Target, the trigger factor C-terminal domain-containing protein from Erysipelotrichales (possibly a single domain of it): MKNSNDLSYEILLSINNKLINESKIFHKVKNDEIFTSNDVAQYALSQVQTKKDELELYKVLKKDYIDNDYMPDVKKIQTFNNLIEGAQLNIDFYTLMAQEFSKKD

Starting design, a 93-residue minibinder: MSAIEYLMKQAPESEPDTEKQREFFEDIIEVFRNPSKKNVEKILDGLESYGSIDVVRGGLLLLLIFLKLNGDDDSEEAIEKLEEILEEFDEEV

A model of the two together, with the target as the first chain:
């Protein structure tokens, strides 16, 4: 069973991998290397998965905070809710992008 | 300090603003549906108000790719600005 520290480490790794991948893609684009719509769709799908992992992490952290703090702070709960909503917005956006760029044949 | 506390302290200066994130995504989608210099400039002029740098970076990368694949001569200035902005994000990593 993963605890909050293990999940936090996983999200930091995910963030670092995202940054490395975005830098690689950016440099290919800057150097006018060929990029297809399918390459964009694959990038968008990787972002969907990353944001799904973040969404799950934020839900677990929110539950853990509420269950283990004897006086949960409403402001901190609101921060978790905002992180959850933000992750869902990203999932929706990149899902749409993956669909749109997969259909451009 | 745990990684979670670090992430929460590295959130945008203000509380995460999902309305601003939604606006950013809607503006990006509008460019894809109706490419125009005006629609791209709206995004570039509003960057500081859209919130999370993490969200903005990914959306701007998609916008850059779109403009390089589908843009015309009117897109060249926007492409140059996007490359400058994304280079700054890359150097901060």
């Amino acid at each position: 069973m993963k605890n909050s520290n293990d999940l936090s480490y996983e999200i930091l790794l995910s963030i670092n991998n995202k940054l490395i991948n975005e830098s690689k893609i950016f440099h290919k684009v800057k150097n006018d290397e060929i990029f297809t719509s399918n390459d964009v769709a694959q990038y968008a799908l990787s972002q969907v998965q990353t944001k799904k992992d973040e969404l799950e992490l934020y839900k677990v952290l929110k539950k853990d905070y509420i269950d283990n703090d004897y006086m949960p702070d409403v402001k901190k709960i609101q921060t978790f809710n905002n992180l959850i909503e933000g992750a869902q917005l990203n999932i929706d956006f990149y899902t749409l992008m993956a669909q749109e760029f997969s259909k451009k044949d | 300090m745990s990684a979670i506390e670090y992430l929460m302290k590295q959130a945008p200066e203000s509380e995460p603003d999902t309305e601003k994130q939604r606006e950013f995504f809607e503006d990006i989608i509008e460019v894809f549906r109706n490419p125009s210099k005006k629609n791209v400039e709206k995004i570039l002029d509003g960057l500081e108000s859209y919130g999370s740098i993490d969200v903005v970076r990914g959306g701007l990368l998609l916008l850059l790719i779109f403009l390089k694949l589908n843009g015309d001569d009117d897109s060249e200035e926007a492409i140059e600005k996007l490359e400058e902005i994304l280079e700054e994000f890359d150097e901060e990593v």

The site is largely helical. Binder helix 2 lies against target Leu89, Phe93 and Met97, while helices 4 and 5 meet target Phe26 and Val29, with Glu22, Lys30 and Asp32 offering charges nearby. All structures and outcomes here are computed, and no binding was measured. Each step makes replacements in the baseline, the best design so far.

## Step 1

Benchmarked against the baseline, the Glu15→Pro + Phe25→Met variant ranks lower for predicted binding. Loop position 15 stays peripheral. Met25, in helix 2, keeps phenylalanine's contacts with target Leu89, Asn90 and Phe93, but binder Arg22 and Arg57 lose packing. The missing ring or a stiffer loop could be responsible.

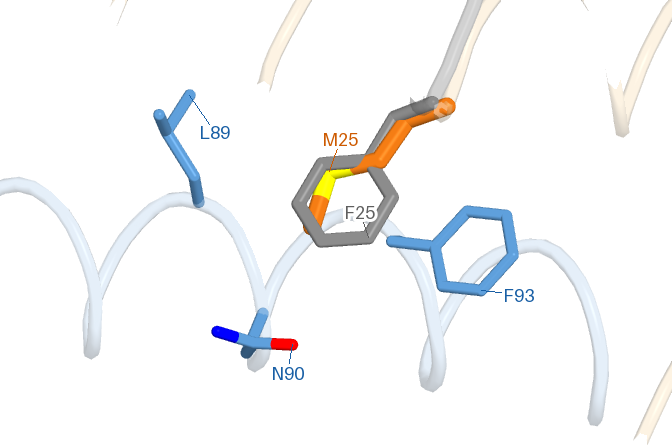
Phe25→Met near target Leu89, Asn90 and Phe93, with the old side chain gray, the new one orange and target residues blue. Here and below, any dashes link polar atoms that lie close in one sampled model; a bond that most other predictions lack is treated as absent in the text.

## Step 2

According to the prediction, Leu62→Arg + Leu64→Met makes the binder far worse at holding the target. No reliable placement emerges. In helix 4, Leu62 normally sits among target Tyr43, Phe93, Tyr94 and Met97, and Leu64 against target Phe26 and Val29. Burying a charge in the first group is the likelier problem.

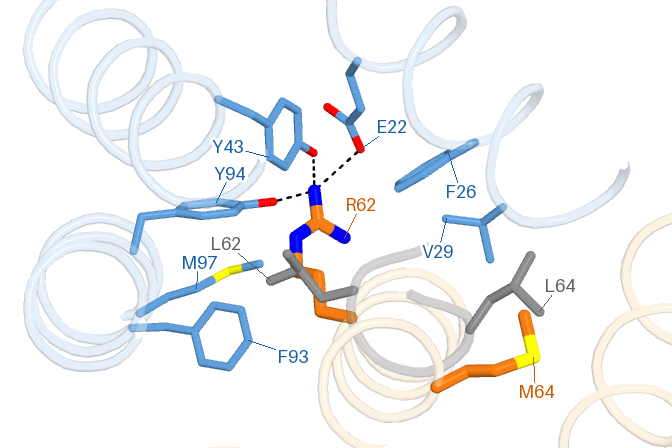
Leu62→Arg and Leu64→Met with target Phe26, Val29, Tyr43, Phe93, Tyr94 and Met97.

## Step 3

Predicted binding with Leu7→Ile + Ile28→Asn worsens sharply. The complex cannot be modelled with confidence. In the baseline, Leu7 in helix 1 meets target Ile11, and Ile28 meets target Phe93. A polar asparagine plausibly suits that ring poorly, although either replacement could contribute.

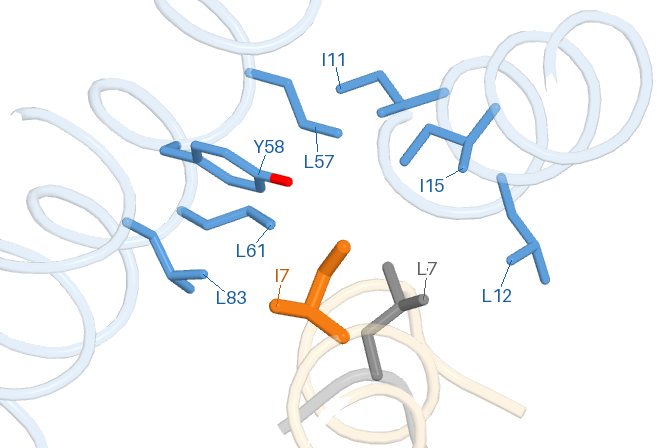
Leu7→Ile near target Ile11, Leu12 and Leu57.

## Step 4

The Ile4→Trp + Lys68→Ile change is roughly neutral for predicted binding. Trp4 reaches target Leu61 and Phe80, where isoleucine had no stable contact. Ile68 gives up lysine's salt bridge to target Asp32 and hydrogen bond to the Val29 backbone. Gain and loss may cancel.

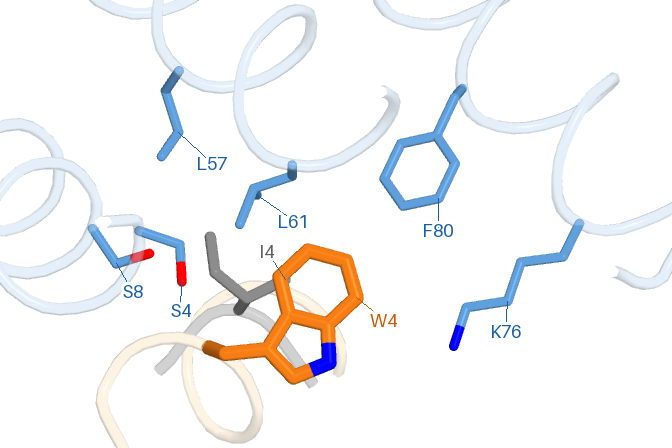
Ile4→Trp near target Leu61 and Phe80.

## Step 5

Against the baseline, Leu69→Phe + Glu87→Asp ranks about equally for predicted binding. Phe69 rests on target Phe35, which leucine only grazed. In helix 5, the shorter Asp87 retains both the contact with target Phe26 and the salt bridge to Lys30.

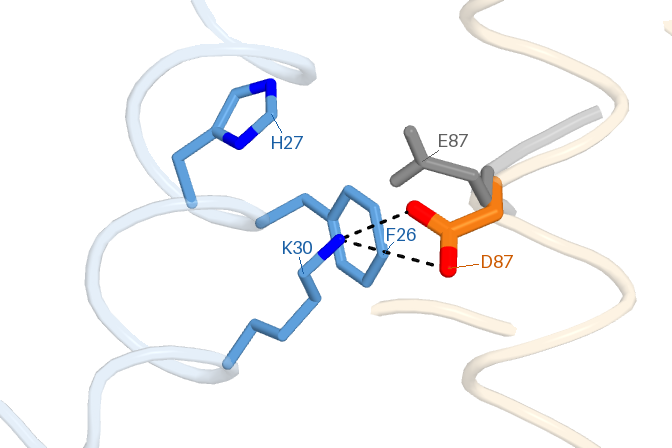
Glu87→Asp beside target Phe26, His27 and Lys30.

## Step 6

In the prediction, Leu69→Phe + Glu87→Ser leaves the binder no better or worse at holding the target. Phe69 again meets target Phe35. Ser87 trades the salt bridge with target Lys30 for a hydrogen bond, so the charge appears dispensable.

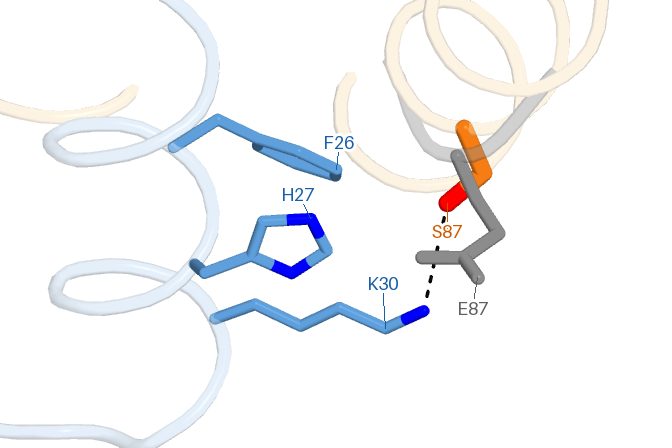
Glu87→Ser beside target Phe26, His27 and Lys30.

## Step 7

Modelled binding with Leu7→Met + Glu87→Ala holds. Met7 exchanges one nonpolar partner, target Ile11, for another, Leu57. Ala87 still touches target Phe26 but cannot bond to Lys30, suggesting that even the polar link matters little.

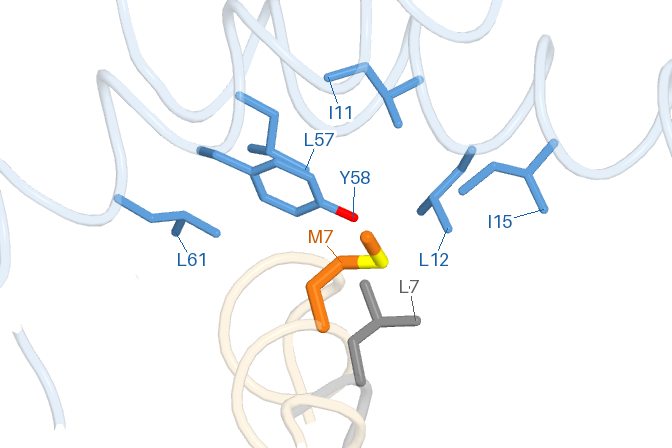
Leu7→Met near target Ile11 and Leu57.

## Step 8

The Gln21→Lys + Lys68→Arg change hurts predicted binding. Position 21 remains marginal, and Arg68 reproduces lysine's contacts with target Val29 and Asp32. Elsewhere, binder Thr18 loses its hydrogen bond to target Glu85, and binder Asp54 its salt bridges to target Lys18 and Lys51. The local contacts do not explain these losses.

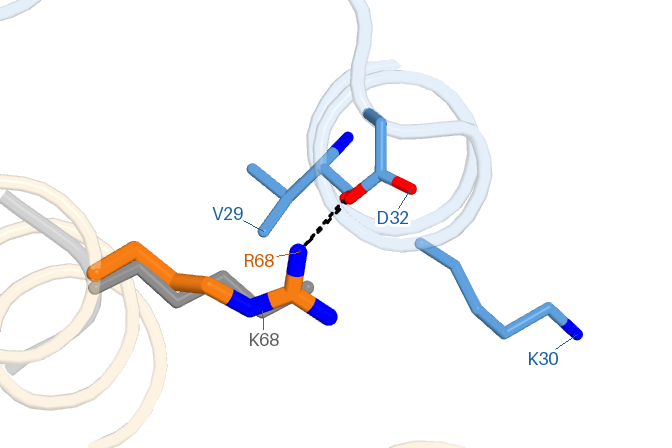
Lys68→Arg beside target Val29, Lys30 and Asp32.

## Step 9

Compared with the baseline, Ile28→Leu + Asp54→Phe ranks about level for predicted binding. Leu28 preserves nonpolar contact with target Phe93. Phe54 forfeits the salt bridges to target Lys18 and Lys51, while the binder's Gly59 backbone gains a hydrogen bond to target Tyr94. Those bridges seem inessential.

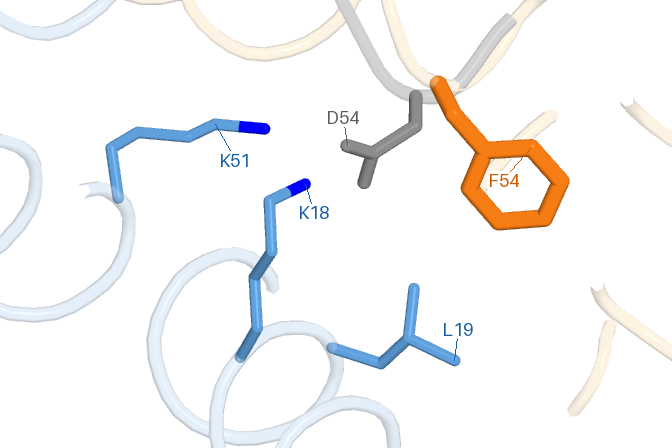
Asp54→Phe near target Lys18, Leu19 and Lys51.

## Step 10

According to the prediction, Phe25→Val + Lys68→Arg makes the binder much worse at holding the target. Its position becomes uncertain. Valine is probably too short to cover target Leu89, Asn90 and Phe93 as phenylalanine does, but Arg68 also appeared in the setback at step 8.

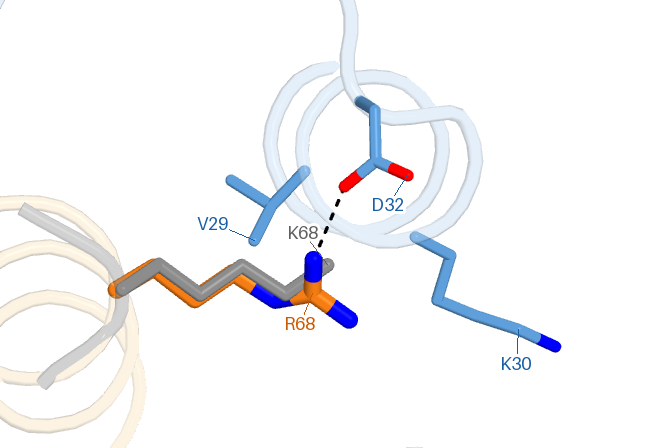
Lys68→Arg with target Val29, Lys30 and Asp32.

## Step 11

Computed binding with Glu15→Tyr + Phe25→Val worsens. Tyr15 finds no lasting partner in place of glutamate's faint contacts. Val25 keeps target Phe93 but loses Leu89 and Asn90, consistent with a need for a larger side chain.

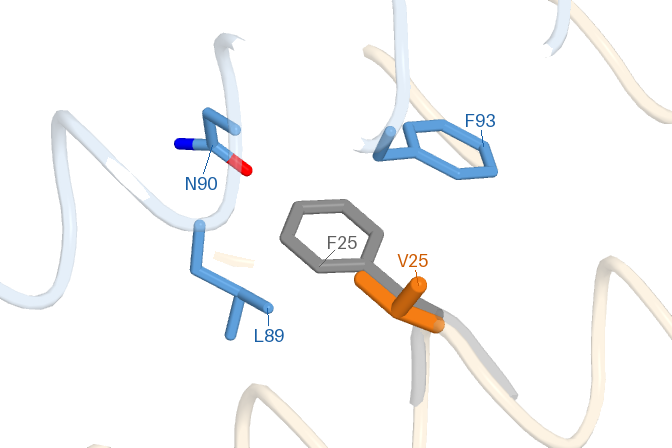
Phe25→Val near target Leu89, Asn90 and Phe93.

## Step 12

The Arg57→Thr + Asp90→His change is about neutral for predicted binding. Thr57 hydrogen-bonds to target Glu22 where arginine formed a salt bridge. His90 replaces hydrogen bonds to target Ser23 and His27 with packing against Glu22, Ser23 and Phe26. This edge apparently accepts different chemistries.

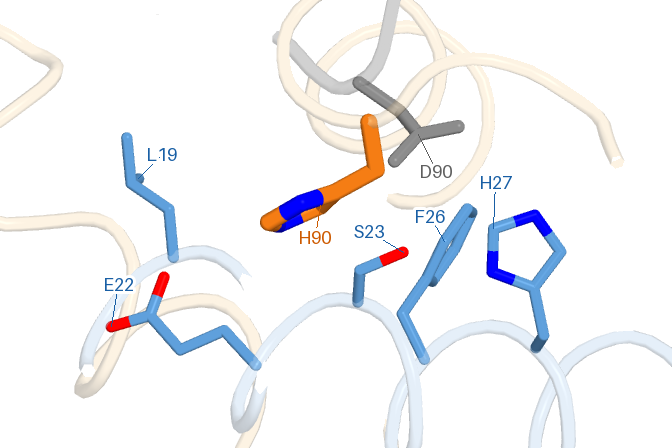
Asp90→His beside target Glu22, Ser23, Phe26 and His27.

## Step 13

Benchmarked against the baseline, Gln21→Ala + Leu61→Ile ranks lower for predicted binding. Ala21 only brushes the target. Ile61 keeps target Glu22 but swaps Ile25 and Phe26 for Tyr43, so branching near the backbone may misdirect it. As in step 8, which also replaced Gln21, the hydrogen bond from binder Thr18 to target Glu85 disappears.

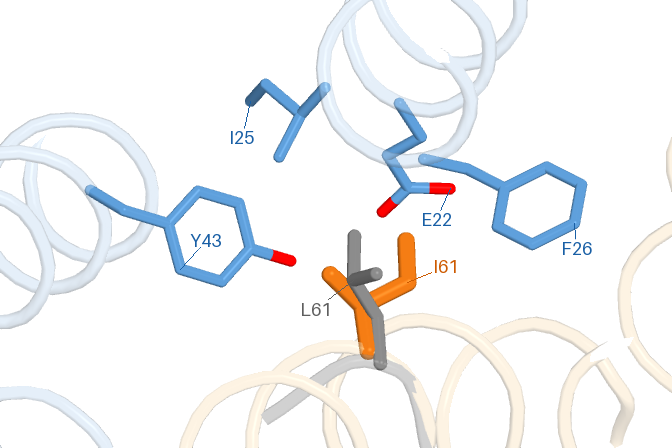
Leu61→Ile among target Glu22, Ile25, Phe26 and Tyr43.

## Step 14

By the prediction, Glu15→Ser + Glu87→Gln makes the binder no better or worse at holding the target. Ser15 stays at the fringe near target Asn82. Gln87 keeps target Phe26 and turns the Lys30 salt bridge into a hydrogen bond, much as serine did.

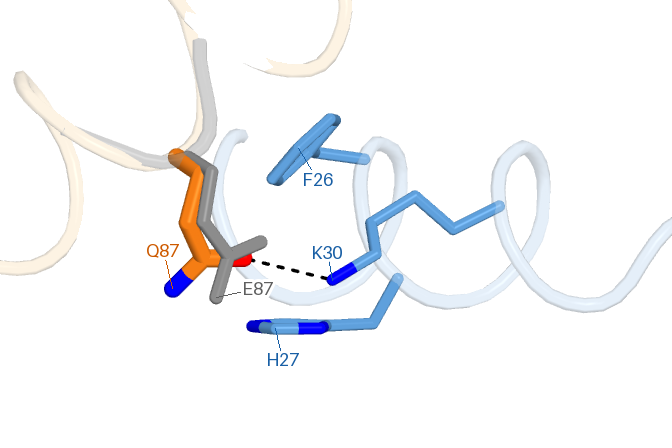
Glu87→Gln beside target Phe26, His27 and Lys30.

## Step 15

Predicted binding with Ile4→Ser + Phe25→Tyr holds. Ser4 makes little contact. Tyr25 loses target Leu89, now covered by binder Gln21, but stays against Phe93 and adds a hydrogen bond to Asn90. Keeping the ring may be what separates it from methionine and valine.

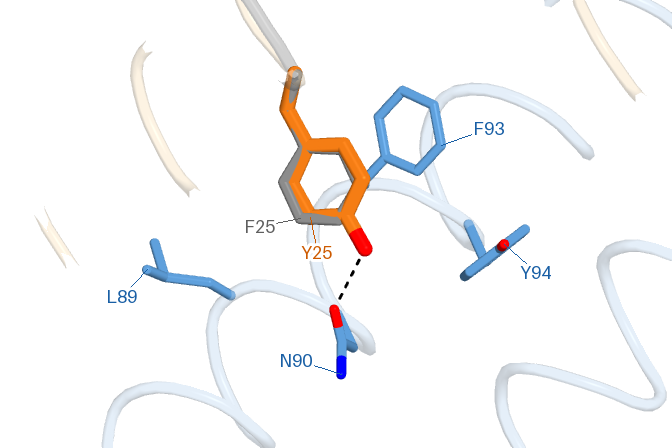
Phe25→Tyr beside target Leu89, Asn90, Phe93 and Tyr94.

## Step 16

The Leu62→Met + Glu87→Asp change is essentially neutral for modelled binding. Met62 retains leucine's partners and extends to target Val40 and Phe101, while Asp87 behaves as before. Filling more of this pocket brings no evident benefit.

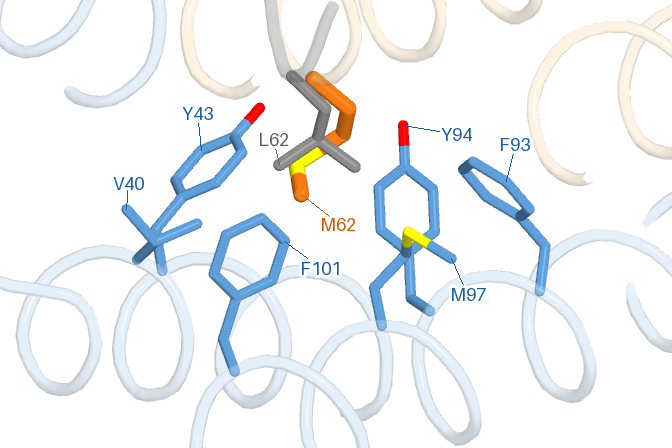
Leu62→Met among target Val40, Tyr43, Phe93, Tyr94, Met97 and Phe101.

## Step 17

Against the baseline, Ala11→Leu + Leu64→Phe ranks higher for predicted binding. Loop residue Leu11 reaches target Leu83, where alanine had no consistent contact. Phe64 keeps target Phe26 and Val29 and adds Lys30, which binder Glu83 now also touches. Both replacements enlarge the nonpolar contact surface, and either may account for the gain. This variant becomes the baseline.

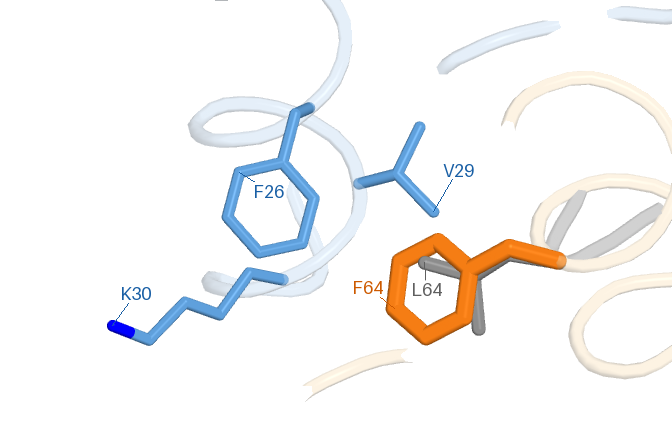
Leu64→Phe against target Phe26, Val29 and Lys30.

## Step 18

According to the prediction, Thr18→Ser + Leu62→Arg makes the binder far worse at holding the target. No dependable arrangement is found. Serine retains the hydroxyl that threonine offered target Glu85, so suspicion falls mainly on Arg62, which again puts a bulky charge into the aromatic pocket.

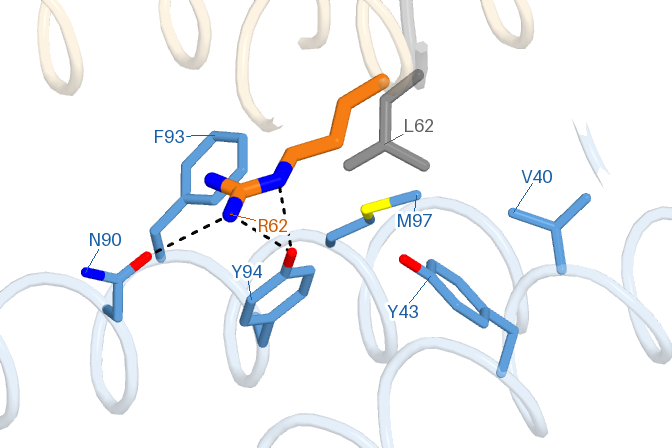
Leu62→Arg with target Tyr43, Phe93, Tyr94 and Met97.

## Step 19

Predicted binding with Leu62→Ser + Val93→Gln improves. Ser62 keeps target Phe93 and Met97 but gives up Tyr43 and Tyr94. The binder's terminal Gln93 skims target Leu19, where valine had no regular contact. Meanwhile, binder Phe32 gains target Phe93 and Glu100, and binder Arg33 also reaches Glu100. The smaller residue at 62 may let helix 2 settle closer, although neither replacement is tested alone. Both are carried forward.

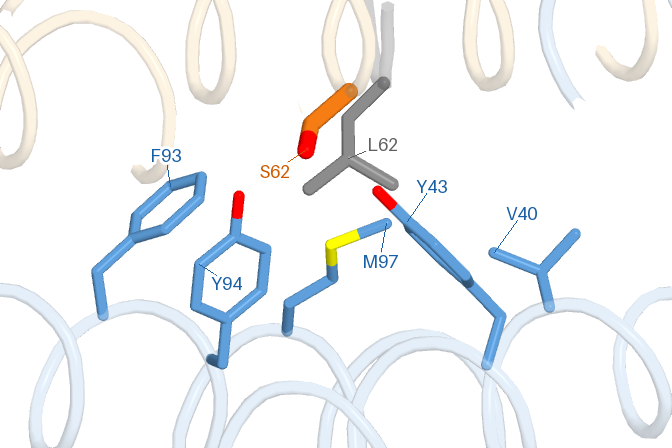
Leu62→Ser near target Tyr43, Phe93, Tyr94 and Met97.

## Final design and site preferences

The best design carries Ala11→Leu + Leu62→Ser + Leu64→Phe + Val93→Gln. Its predicted binding is far better than that of the start, and its interface is modelled with confidence.

Final sequence: MSAIEYLMKQLPESEPDTEKQREFFEDIIEVFRNPSKKNVEKILDGLESYGSIDVVRGGLLSLFIFLKLNGDDDSEEAIEKLEEILEEFDEEQ

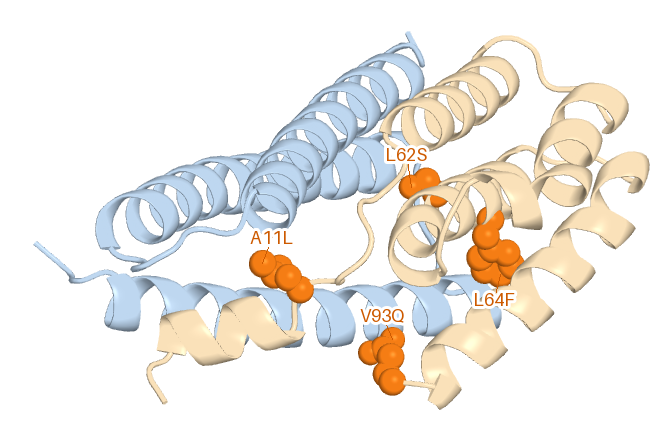
The final complex, with the target pale blue, the binder pale orange and side chains that differ from the start as orange spheres.

The predictions favor nonpolar coverage of two target patches. Around target Phe93, they favor an aromatic ring at binder position 25 and an aliphatic residue at 28, alongside the untested Ile29 and Phe32. Around target Phe26 and Val29, they favor leucine at binder 61 and phenylalanine at 64, the latter introduced together with Leu11 against target Leu83. Binder position 62 accepts uncharged side chains, with small serine in the best design.

The binder's polar contacts at 54, 57, 87 and 90 appear adaptable, and extra packing at 4 or 69 shows no net predicted gain. Arginine at 62 is the clearest thing to avoid, followed by valine or methionine at 25. Asn28, Ile61, Arg68 and replacements of Gln21 also warrant caution, though each was seen only alongside another change.